# Reading the interface between a minibinder and a Variovorax isomerase

A phenylalanine on a beta strand is the most distinctive residue of this site, the only aromatic side chain in a surface of small, aliphatic and polar ones. The target is an isomerase from Variovorax, and the binder is a 75-residue minibinder. Every structure and verdict on binding here comes from computation, with no experiment behind it.

Target sequence: MTHSATVQTYSSAWSQATEQGIREALALCWTPASTYTDPITPTATGPEELAAVILDFRARYPGAFIVPASQLDVHHTVGRFAWLLKSPAPLEADGTAYGLEMDGFDYVEFSEDGGRILKITGFFGPLRA

Starting binder: MLTPKELAKLAIKNLGGAALGAKDVELFKEQLEALAQYFEEKDSPEEKEIAEKILEVSEKYDDIKEMLKEFEKEF

Structure prediction before any mutation:
């Protein structure tokens, strides 16, 4: 699986309707040692903890979605991409109000063959001046 | 940087794949409406046209595969 296909599979986990769908997507692109973090999520290790993060997000913001919003910029075993979150209800994270949409960006660390994600570090909103 | 149509195509592919796996057309339509709202709020003729097309297809079809086929024609 290419780096881009791996990220697309990972991104689809955030749009799955069911726990089973989330776990099936993560089984293709994640490992038991892989980690996820963002400004409001302490490190989640492995697919079970990440699935719990995703399910909590979906419960807090019914009808919301998050999708990749840029091409993957990759070199060697690292990459980055932008994402878009849209919600029917107002978004708030870590004391910041975002309204009905939020931009963000992920830094990605891949396995040597690019077929697995070893680490995601997520960031919310635009860069600050 | 993605053009508005490239962004719509990528977003719809991602949302549609998840909806097919879950067999949940109602969720897909809710997400398509939110995506259309995102484009509508950009206050540009191109993005408003994208929003209108997303809603048109969402309203016309109740089958996820048919909706995805129509979106492939448009984007």
């Amino acid at each position: 699986m290419t780096h881009s296909a791996t990220v697309q599979t990972y991104s689809s986990a955030w749009s799955q309707a069911t726990e089973q769908g989330i776990r099936e997507a993560l089984a293709l692109c994640w490992t038991p040692a892989s980690t996820y973090t963002d400004p409001i999520t302490p490190t989640a290790t492995g697919p079970e903890e990440l699935a719990a993060v995703i399910l909590d997000f979906r419960a807090r913001y019914p009808g919301a979605f998050i999708v990749p919003a840029s091409q993957l910029d990759v070199h060697h075993t690292v990459g980055r991409f932008a994402w878009l979150l849209k919600s029917p209800a107002p978004l708030e994270a870590d004391g910041t109000a975002y309204g009905l949409e939020m931009d963000g960006f992920d830094y990605v660390e891949f396995s040597e063959d690019g077929g697995r994600i070893l680490k995601i570090t997520g960031f919310f909103g635009p860069l600050r001046a | 940087m993605l053009t508005p149509k490239e962004l719509a195509k990528l977003a719809i592919k991602n949302l549609g794949g998840a909806a097919l796996g879950a067999k949940d057309v109602e969720l897909f339509k809710e997400q398509l409406e939110a995506l259309a709202q995102y484009f509508e709020e950009k206050d540009s003729p191109e993005e408003k046209e994208i929003a209108e097309k997303i809603l048109e297809v969402s309203e016309k079809y109740d089958d996820i595969k048919e909706m995805l086929k129509e979106f492939e024609k448009e984007f």

The binder's opening loop lays Leu2 against target Ala69 and Ser70. From helix 1, Leu7, Leu10, Ala11, Asn14 and Leu15 cover target Phe65, Val67, Pro68 and Ala69, while Asn14 and Ala18 reach a target helix at Ser11 and Ser15. Binder helix 2 gathers Gln31, Ala34 and Leu35 around target Phe65. Farther along, binder Tyr38, Glu41 and Lys42 meet target Leu84, Lys86 and Glu101.

All mutations are in the binder. Each mutant is made from, and compared with, the baseline, meaning the best design so far.

## Glutamate in place of Leu10

What does a negative charge do at this helix 1 position?

Prediction: It is expected to weaken binding, and the baseline stays. Leu10 rests on target Pro68, whereas the mutant cannot be placed with confidence. The starting interface may depend on that nonpolar contact.

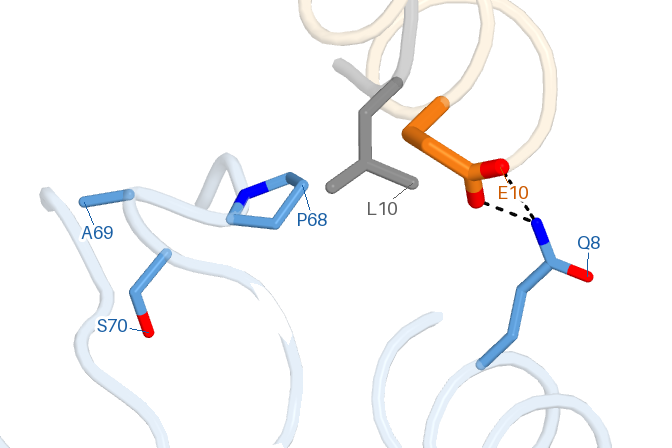
Glutamate (orange) in place of Leu10 (gray), with target Gln8, Pro68, Ala69 and Ser70 in blue. Dashes in these pictures mark polar contacts in a single prediction; the text goes by what most predictions agree on, which may be fewer bonds.

## Phenylalanine in place of Leu2, valine in place of Ala18, leucine in place of Gln31

How do these hydrophobic replacements across the opening loop and both helices fare?

Prediction: The set is predicted to be damaging and is dropped. The original residues touch target Ala69 and Ser70, Ser15, and Phe65, respectively. No reliable arrangement emerges for the mutant, and no single mutation can be blamed.

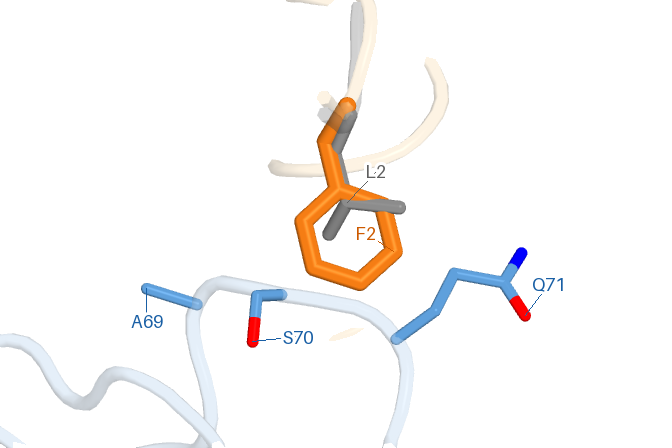
Phenylalanine in place of Leu2, near target Ala69, Ser70 and Gln71.

## Glutamine in place of Ala18, phenylalanine in place of Tyr38, lysine in place of Glu41

What follows when helix 1 gains a longer side chain and helix 2 loses a hydroxyl and reverses a charge?

Prediction: Modelled binding weakens, so the baseline stands. In it, Ala18 meets target Ser15, Tyr38 covers target Leu84, Lys86 and Glu101, and Glu41 forms a salt bridge with that lysine. The mutant's placement is uncertain, though repulsion between lysines could contribute.

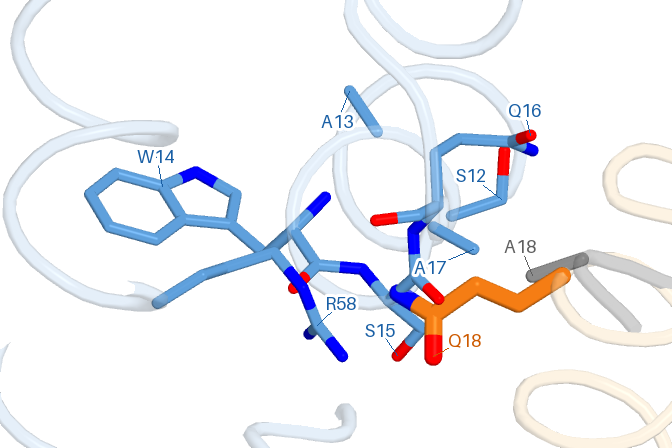
Glutamine in place of Ala18, near target Ser12, Ser15 and Gln16.

## Tyrosine in place of Ala11, asparagine in place of Tyr38, aspartate in place of Glu41

What comes of adding bulk to helix 1 while trimming helix 2?

Prediction: This is computed to be damaging, and nothing is kept. Ala11 sits against target Val67, while Tyr38 and Glu41 engage the patch around target Lys86. The mutant finds no dependable fit. Crowding at position 11 and lost reach from helix 2 are both plausible causes.

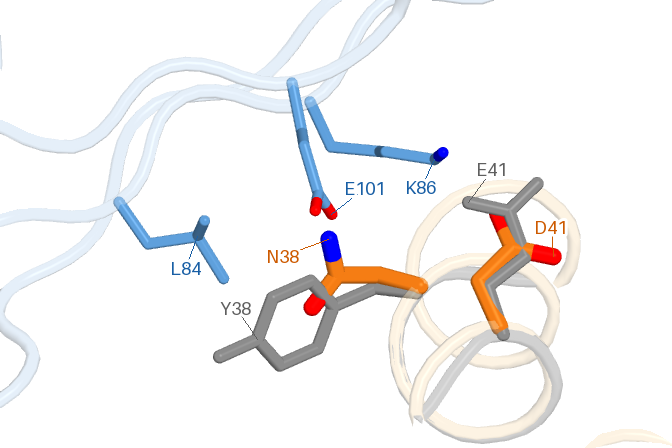
Asparagine in place of Tyr38 and aspartate in place of Glu41, with target Leu84, Lys86 and Glu101.

## Tryptophan in place of Leu2

How does the opening loop respond to a large aromatic group?

Prediction: Binding is predicted to weaken, so leucine remains. It lies on target Ala69 and Ser70, while the tryptophan mutant has no convincing bound position. Together with the earlier phenylalanine mutant, this suggests that rings suit the spot poorly.

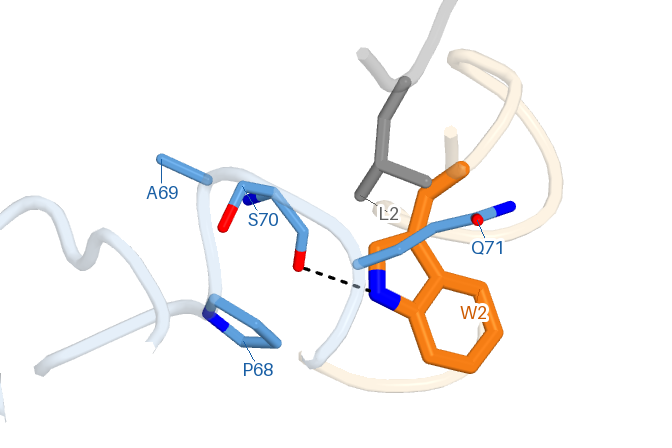
Tryptophan in place of Leu2, beside target Pro68, Ala69, Ser70 and Gln71.

## Aspartate in place of Leu15

What is the effect of a short acidic side chain here in helix 1?

Prediction: The mutation is expected to be damaging and is discarded. Leu15 covers target Phe65 and Val67, and with aspartate the complex becomes uncertain. A carboxylate would probably give up water there without finding a polar partner.

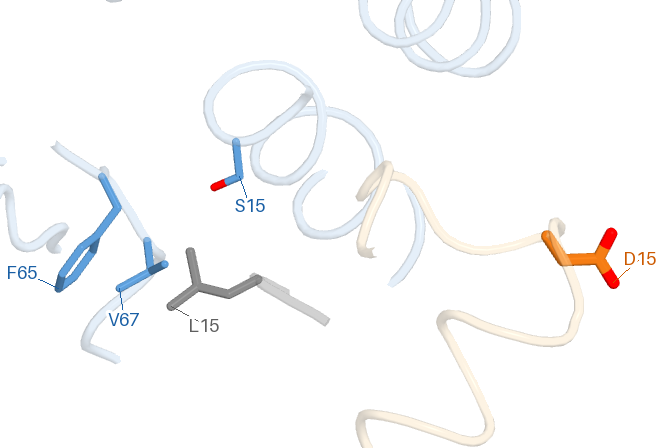
Aspartate in place of Leu15, with target Ser15, Phe65 and Val67.

## Tyrosine in place of Leu27

What does a hydroxyl-bearing ring do on helix 2?

Prediction: It is predicted to strengthen binding and enters the baseline. Leucine touches only target Ala17. Tyrosine keeps that contact, extends to target Gln16 and Arg58, and hydrogen-bonds to the arginine. Its reach and polar tip seem well matched to this partly polar patch.

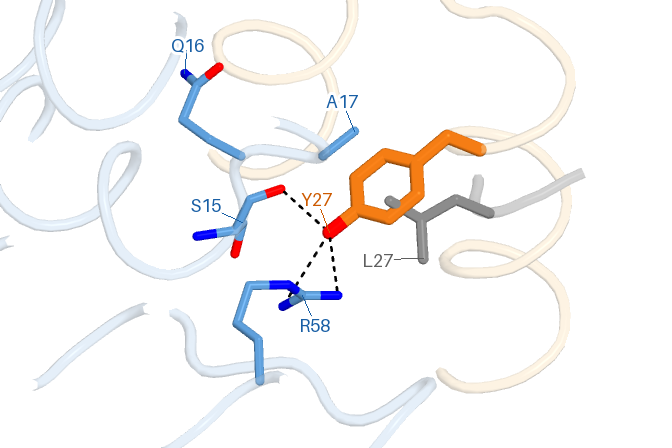
Tyrosine in place of Leu27, among target Ser15, Gln16, Ala17 and Arg58.

## Phenylalanine in place of Leu10

How does this helix 1 position take a larger hydrophobic residue?

Prediction: Computed binding is much weaker, and the mutation is dropped. In the current baseline, Leu10 contacts target Pro68, Ala69 and Ser70. The mutant cannot be docked reliably, perhaps because a rigid ring fits poorly beside the proline.

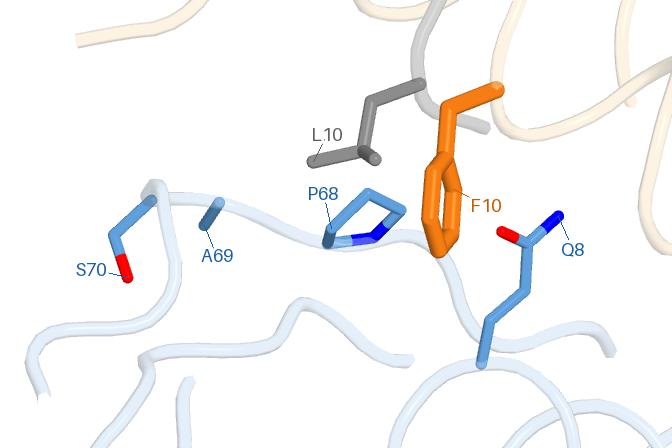
Phenylalanine in place of Leu10, near target Gln8, Pro68, Ala69 and Ser70.

## Valine in place of Asn14

What happens when an amide on helix 1 becomes a branched hydrocarbon?

Prediction: The exchange is predicted to be advantageous and is carried forward. Asparagine hydrogen-bonds to target Gln8 and touches Ser11 and Pro68. Valine gives up that bonding but nestles among target Gln8, Ser11, Ser12 and Pro68. Binder Lys13 now hydrogen-bonds to target Gln8, and binder Leu10 gains contact with it while leaving target Ala69. Close packing appears to matter more than polarity at position 14.

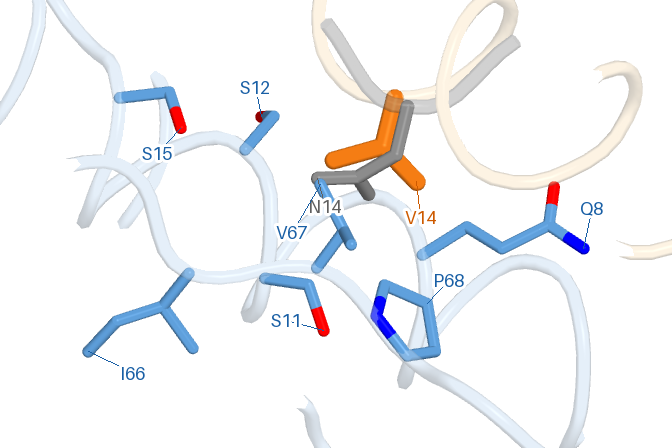
Valine in place of Asn14, among target Gln8, Ser11, Ser12 and Pro68.

## Glutamate in place of Leu10, methionine in place of Gly17, leucine in place of Gln31

How do an acid and a flexible side chain on helix 1 combine with a less polar helix 2?

Prediction: They are predicted to strengthen binding greatly, and all join the baseline. Glu10 keeps leucine's contacts with target Gln8 and Pro68 and adds a hydrogen bond to Gln8. Gly17 only grazes target Gln16, whereas methionine lies against target Gln8 and Ser12. Position 31 goes from marginal contact around target Phe65 to no consistent contact. Elsewhere, binder Val14 gains target Val67, and binder Tyr27 loses packing against target Ser15 and Gln16.

Glutamate alone is predicted to damage the starting design, so either its value depends on its neighbours or the other mutations outweigh it. None can take sole credit.

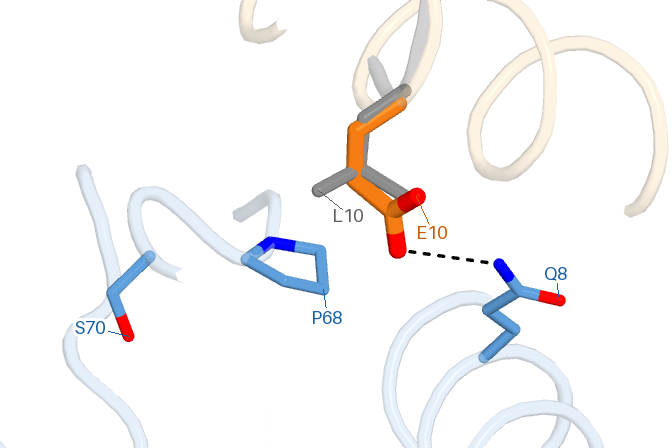
Glutamate in place of Leu10, with target Gln8, Pro68 and Ser70.

## Phenylalanine in place of Leu15

What does an aromatic ring do at this point on helix 1?

Prediction: It is predicted to be tolerated, with binding about level, and the baseline keeps leucine. Both residues cover target Phe65 and Val67, which suggests either supplies the needed nonpolar surface. Helix 2 gains some packing, while binder Glu10 and Val14 lose some.

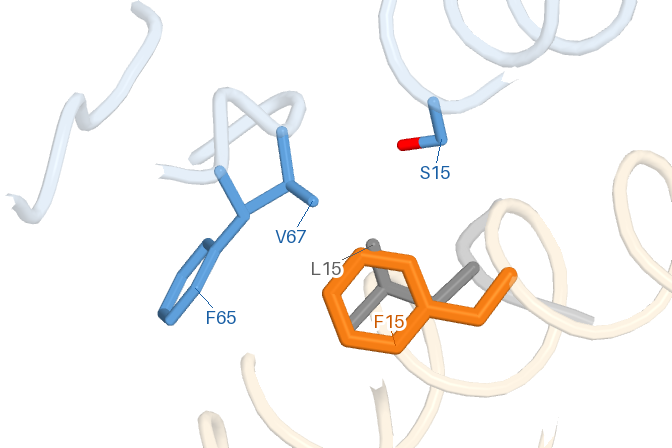
Phenylalanine in place of Leu15, beside target Ser15, Phe65 and Val67.

## Asparagine in place of Lys13, alanine in place of Val14, glutamine in place of Ala18

What results from redistributing side-chain length along helix 1?

Prediction: The mutations are expected to be severely damaging, and none is retained. Lys13 hydrogen-bonds to target Gln8, Val14 sits between the target helix and Pro68, and Ala18 lies against target Ser15 and Gln16. The mutant has no trustworthy placement. It may leave a gap at position 14, crowd position 18, or both.

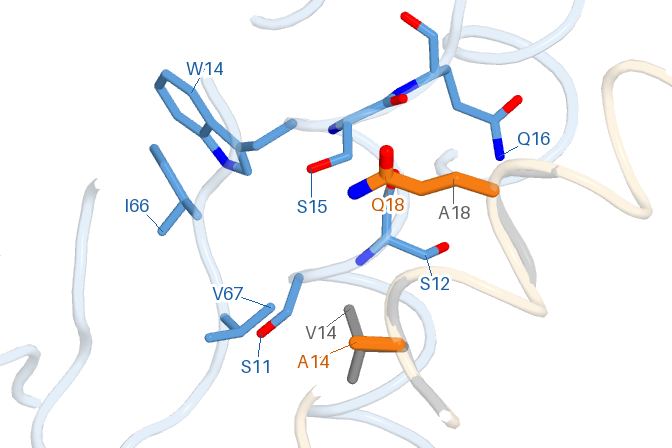
Glutamine in place of Ala18 and alanine in place of Val14, near target Ser11, Ser12, Ser15 and Gln16.

## Glycine in place of Glu10, serine in place of Lys13, histidine in place of Ala18, glutamine in place of Tyr27

How does the binder fare with this reworking of both helices?

Prediction: Modelled binding falls sharply, leaving the baseline unchanged. The mutations replace side chains that hydrogen-bond to target Gln8, Arg58 and the Ser15 backbone, and enlarge the alanine beside Ser15. No clear binding mode remains. Glycine may also loosen helix 1, but the causes cannot be separated.

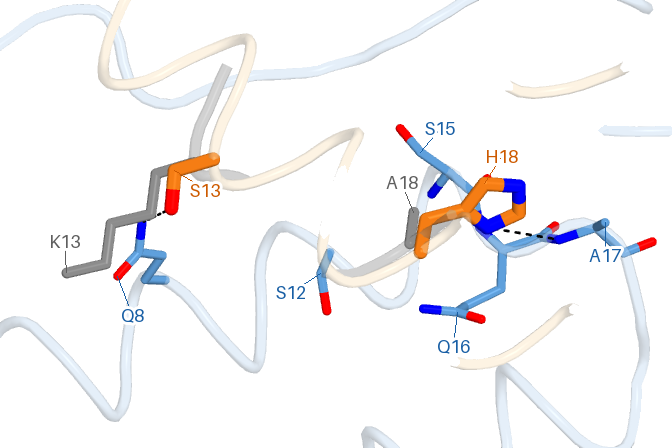
Histidine in place of Ala18 and serine in place of Lys13, with target Gln8, Ser12, Ser15 and Gln16.

## Glutamine in place of Lys13, isoleucine in place of Val14, phenylalanine in place of Leu15, asparagine in place of Gly21

What do new amides and larger hydrophobic groups do together on helix 1?

Prediction: The combination is predicted to be advantageous and becomes the baseline. Gln13 preserves the hydrogen bond to target Gln8. Ile14 holds target Ser11, Ser12 and Pro68 but lets go of Gln8 and Val67, and Phe15 covers the same residues as leucine. Where glycine only brushes target Gln16, Asn21 hydrogen-bonds to it and to target Glu24.

In the opening loop, Met1 now touches target Ala69 and Ala82, and Leu2 forms a backbone hydrogen bond with Ala69. The added bonds may explain the gain, though no mutation is isolated here.

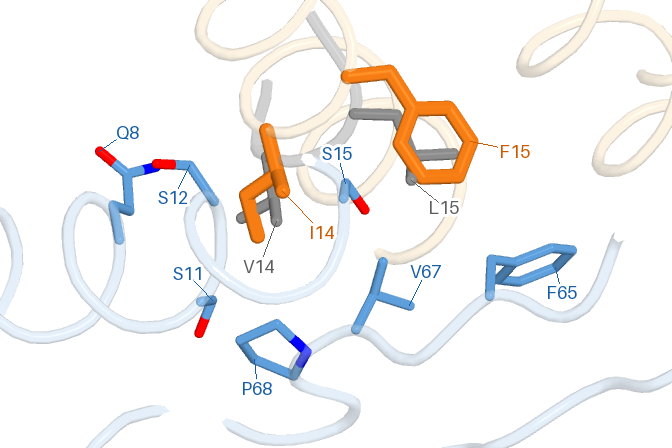
Isoleucine in place of Val14 and phenylalanine in place of Leu15, with target Ser11, Ser12, Phe65, Val67 and Pro68.

## Leucine in place of Met1, aspartate in place of Glu10, glycine in place of Ala11

What is the effect of shorter residues in the opening loop and helix 1?

Prediction: They are computed to weaken binding and are not adopted. Met1's packing against target Ala69 and Ala82 and Ala11's against target Val67 dwindle to glancing contacts. Asp10 lacks glutamate's hydrogen bond to target Gln8 and its contact with Pro68. Each replacement seems to fall short of its partner.

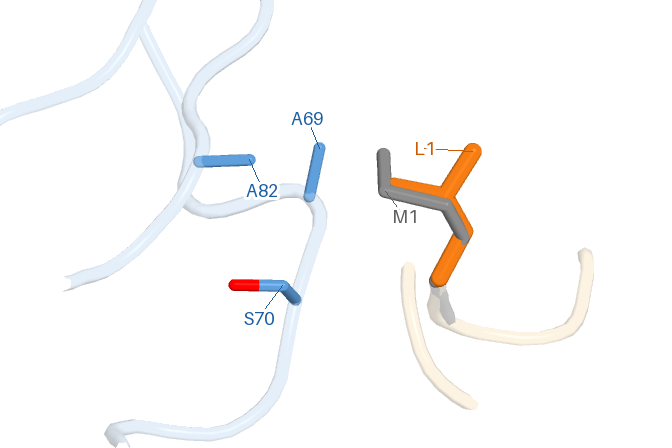
Leucine in place of Met1, near target Ala69, Ser70 and Ala82.

## Alanine in place of Ile14, isoleucine in place of Met17, arginine in place of Lys42

What follows from reshaping helix 1 and exchanging a basic residue in the loop after helix 2?

Prediction: A large loss of binding is expected, so the baseline holds. Ala14 gives up isoleucine's packing and merely skims target Ser12 and Ser15. Ile17 keeps target Ser12 but loses Gln8 and Thr9, and binder Asn21 no longer bonds to target Glu24. Arginine preserves the salt bridge to target Glu101, making helix 1 the likelier source of the loss.

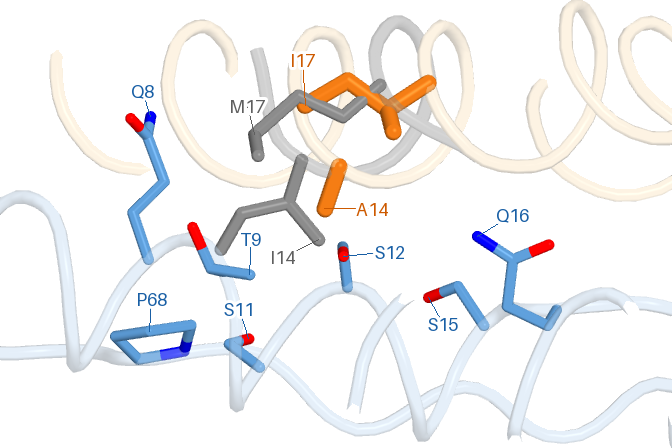
Alanine in place of Ile14 and isoleucine in place of Met17, with target Gln8, Thr9, Ser11, Ser12 and Pro68.

## Leucine in place of Ile14

What happens when this helix 1 residue is exchanged for its isomer?

Prediction: The swap is predicted to be highly damaging, and isoleucine stays. Leucine still touches target Ser11, Ser12 and Pro68, and adds Val67. Binder Leu2 loses target Gln71 and binder Glu10 loses target Pro68, but these shifts hardly explain so large an effect. Branching next to the backbone, shared by valine and isoleucine, may fit better here.

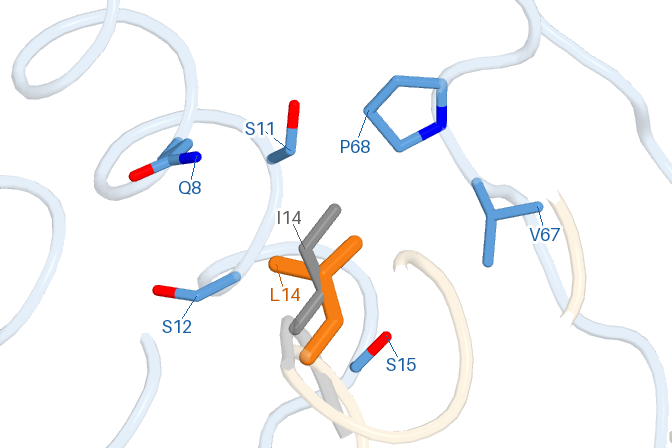
Leucine in place of Ile14, among target Ser11, Ser12, Val67 and Pro68.

## Glutamine in place of Met1, glycine in place of Met17, glutamine in place of Leu35

How does a binder with a less hydrophobic opening loop and helices perform?

Prediction: Its modelled binding is far weaker, and it is set aside. Met1 covers target Ala69 and Ala82, Met17 lies along target Gln8, Thr9 and Ser12, and Leu35 meets target Phe65. The mutant settles into no credible complex, plausibly because packing is removed across the interface.

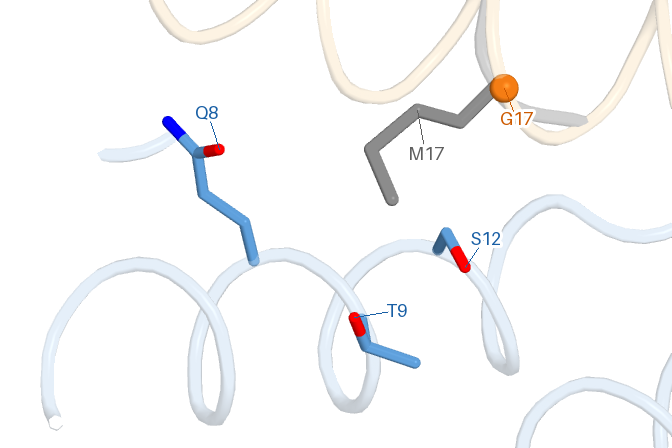
Glycine in place of Met17, beside target Gln8, Thr9 and Ser12.

## Aspartate in place of Ala34

What does a negative charge do at this helix 2 position?

Prediction: It is expected to be tolerated, with essentially unchanged binding, and the baseline keeps alanine. Both residues touch target Phe65. Contact with target Ser15 is gained by binder Phe15 while binder Tyr27 stops packing there, and binder Glu41 is no longer close to the like-charged target Glu101. The carboxylate can perhaps stay in water here more easily than at position 15.

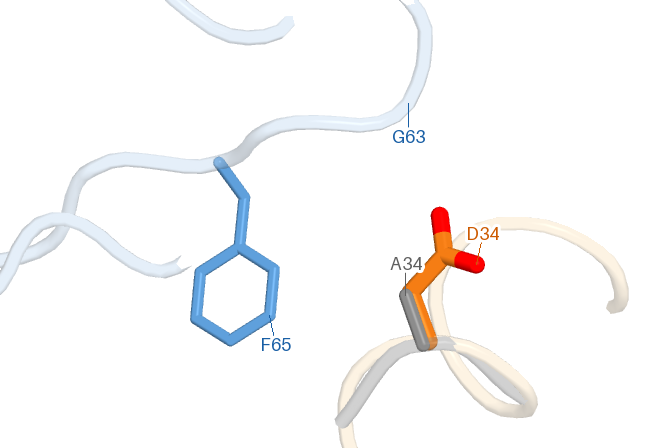
Aspartate in place of Ala34, near target Gly63 and Phe65.

## The final design

The best design carries Glu10, Gln13, Ile14, Phe15, Met17, Asn21, Tyr27 and Leu31. It is predicted to bind far better than the starting binder, and its interface is modelled with confidence.

Final binder: MLTPKELAKEAIQIFGMAALNAKDVEYFKELLEALAQYFEEKDSPEEKEIAEKILEVSEKYDDIKEMLKEFEKEF

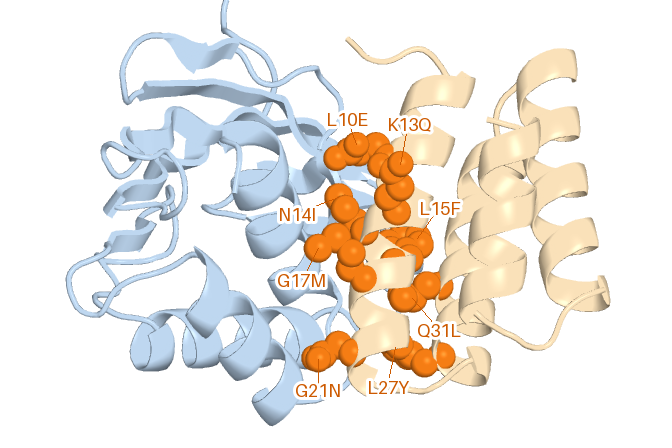
The whole final complex, with the target pale blue, the binder pale orange and side chains that differ from the start as orange spheres.

## What this target wants from a binder

The predictions favor nonpolar cover over target Phe65, Val67 and Pro68. Binder position 15 accepts leucine or phenylalanine, supported by Ala11 and Leu35, while position 34 takes alanine or aspartate. Position 14 is more selective, favoring beta-branched valine or isoleucine between the target helix and Pro68.

Along the polar side of the site, the predictions favor reach and hydrogen bonding. Binder Tyr27, extending to target Arg58, is supported by a single mutation. The evidence is collective for binder Glu10 and Gln13 at target Gln8, binder Met17 along the target helix, and binder Asn21 at target Gln16 and Glu24. The favored design also keeps Met1 and Leu2 against target Ala69, Tyr38 over target Leu84, and salt bridges from Glu41 and Lys42 to target Lys86 and Glu101.

In the binder, the predictions argue against tryptophan at position 2, phenylalanine at 10, leucine at 14 and aspartate at 15. Less directly, since the evidence comes from combined mutations, they discourage enlarging Ala18, replacing Ala11, cutting position 14 to alanine, shortening Met1 or Met17, and altering Tyr38 and Glu41 together.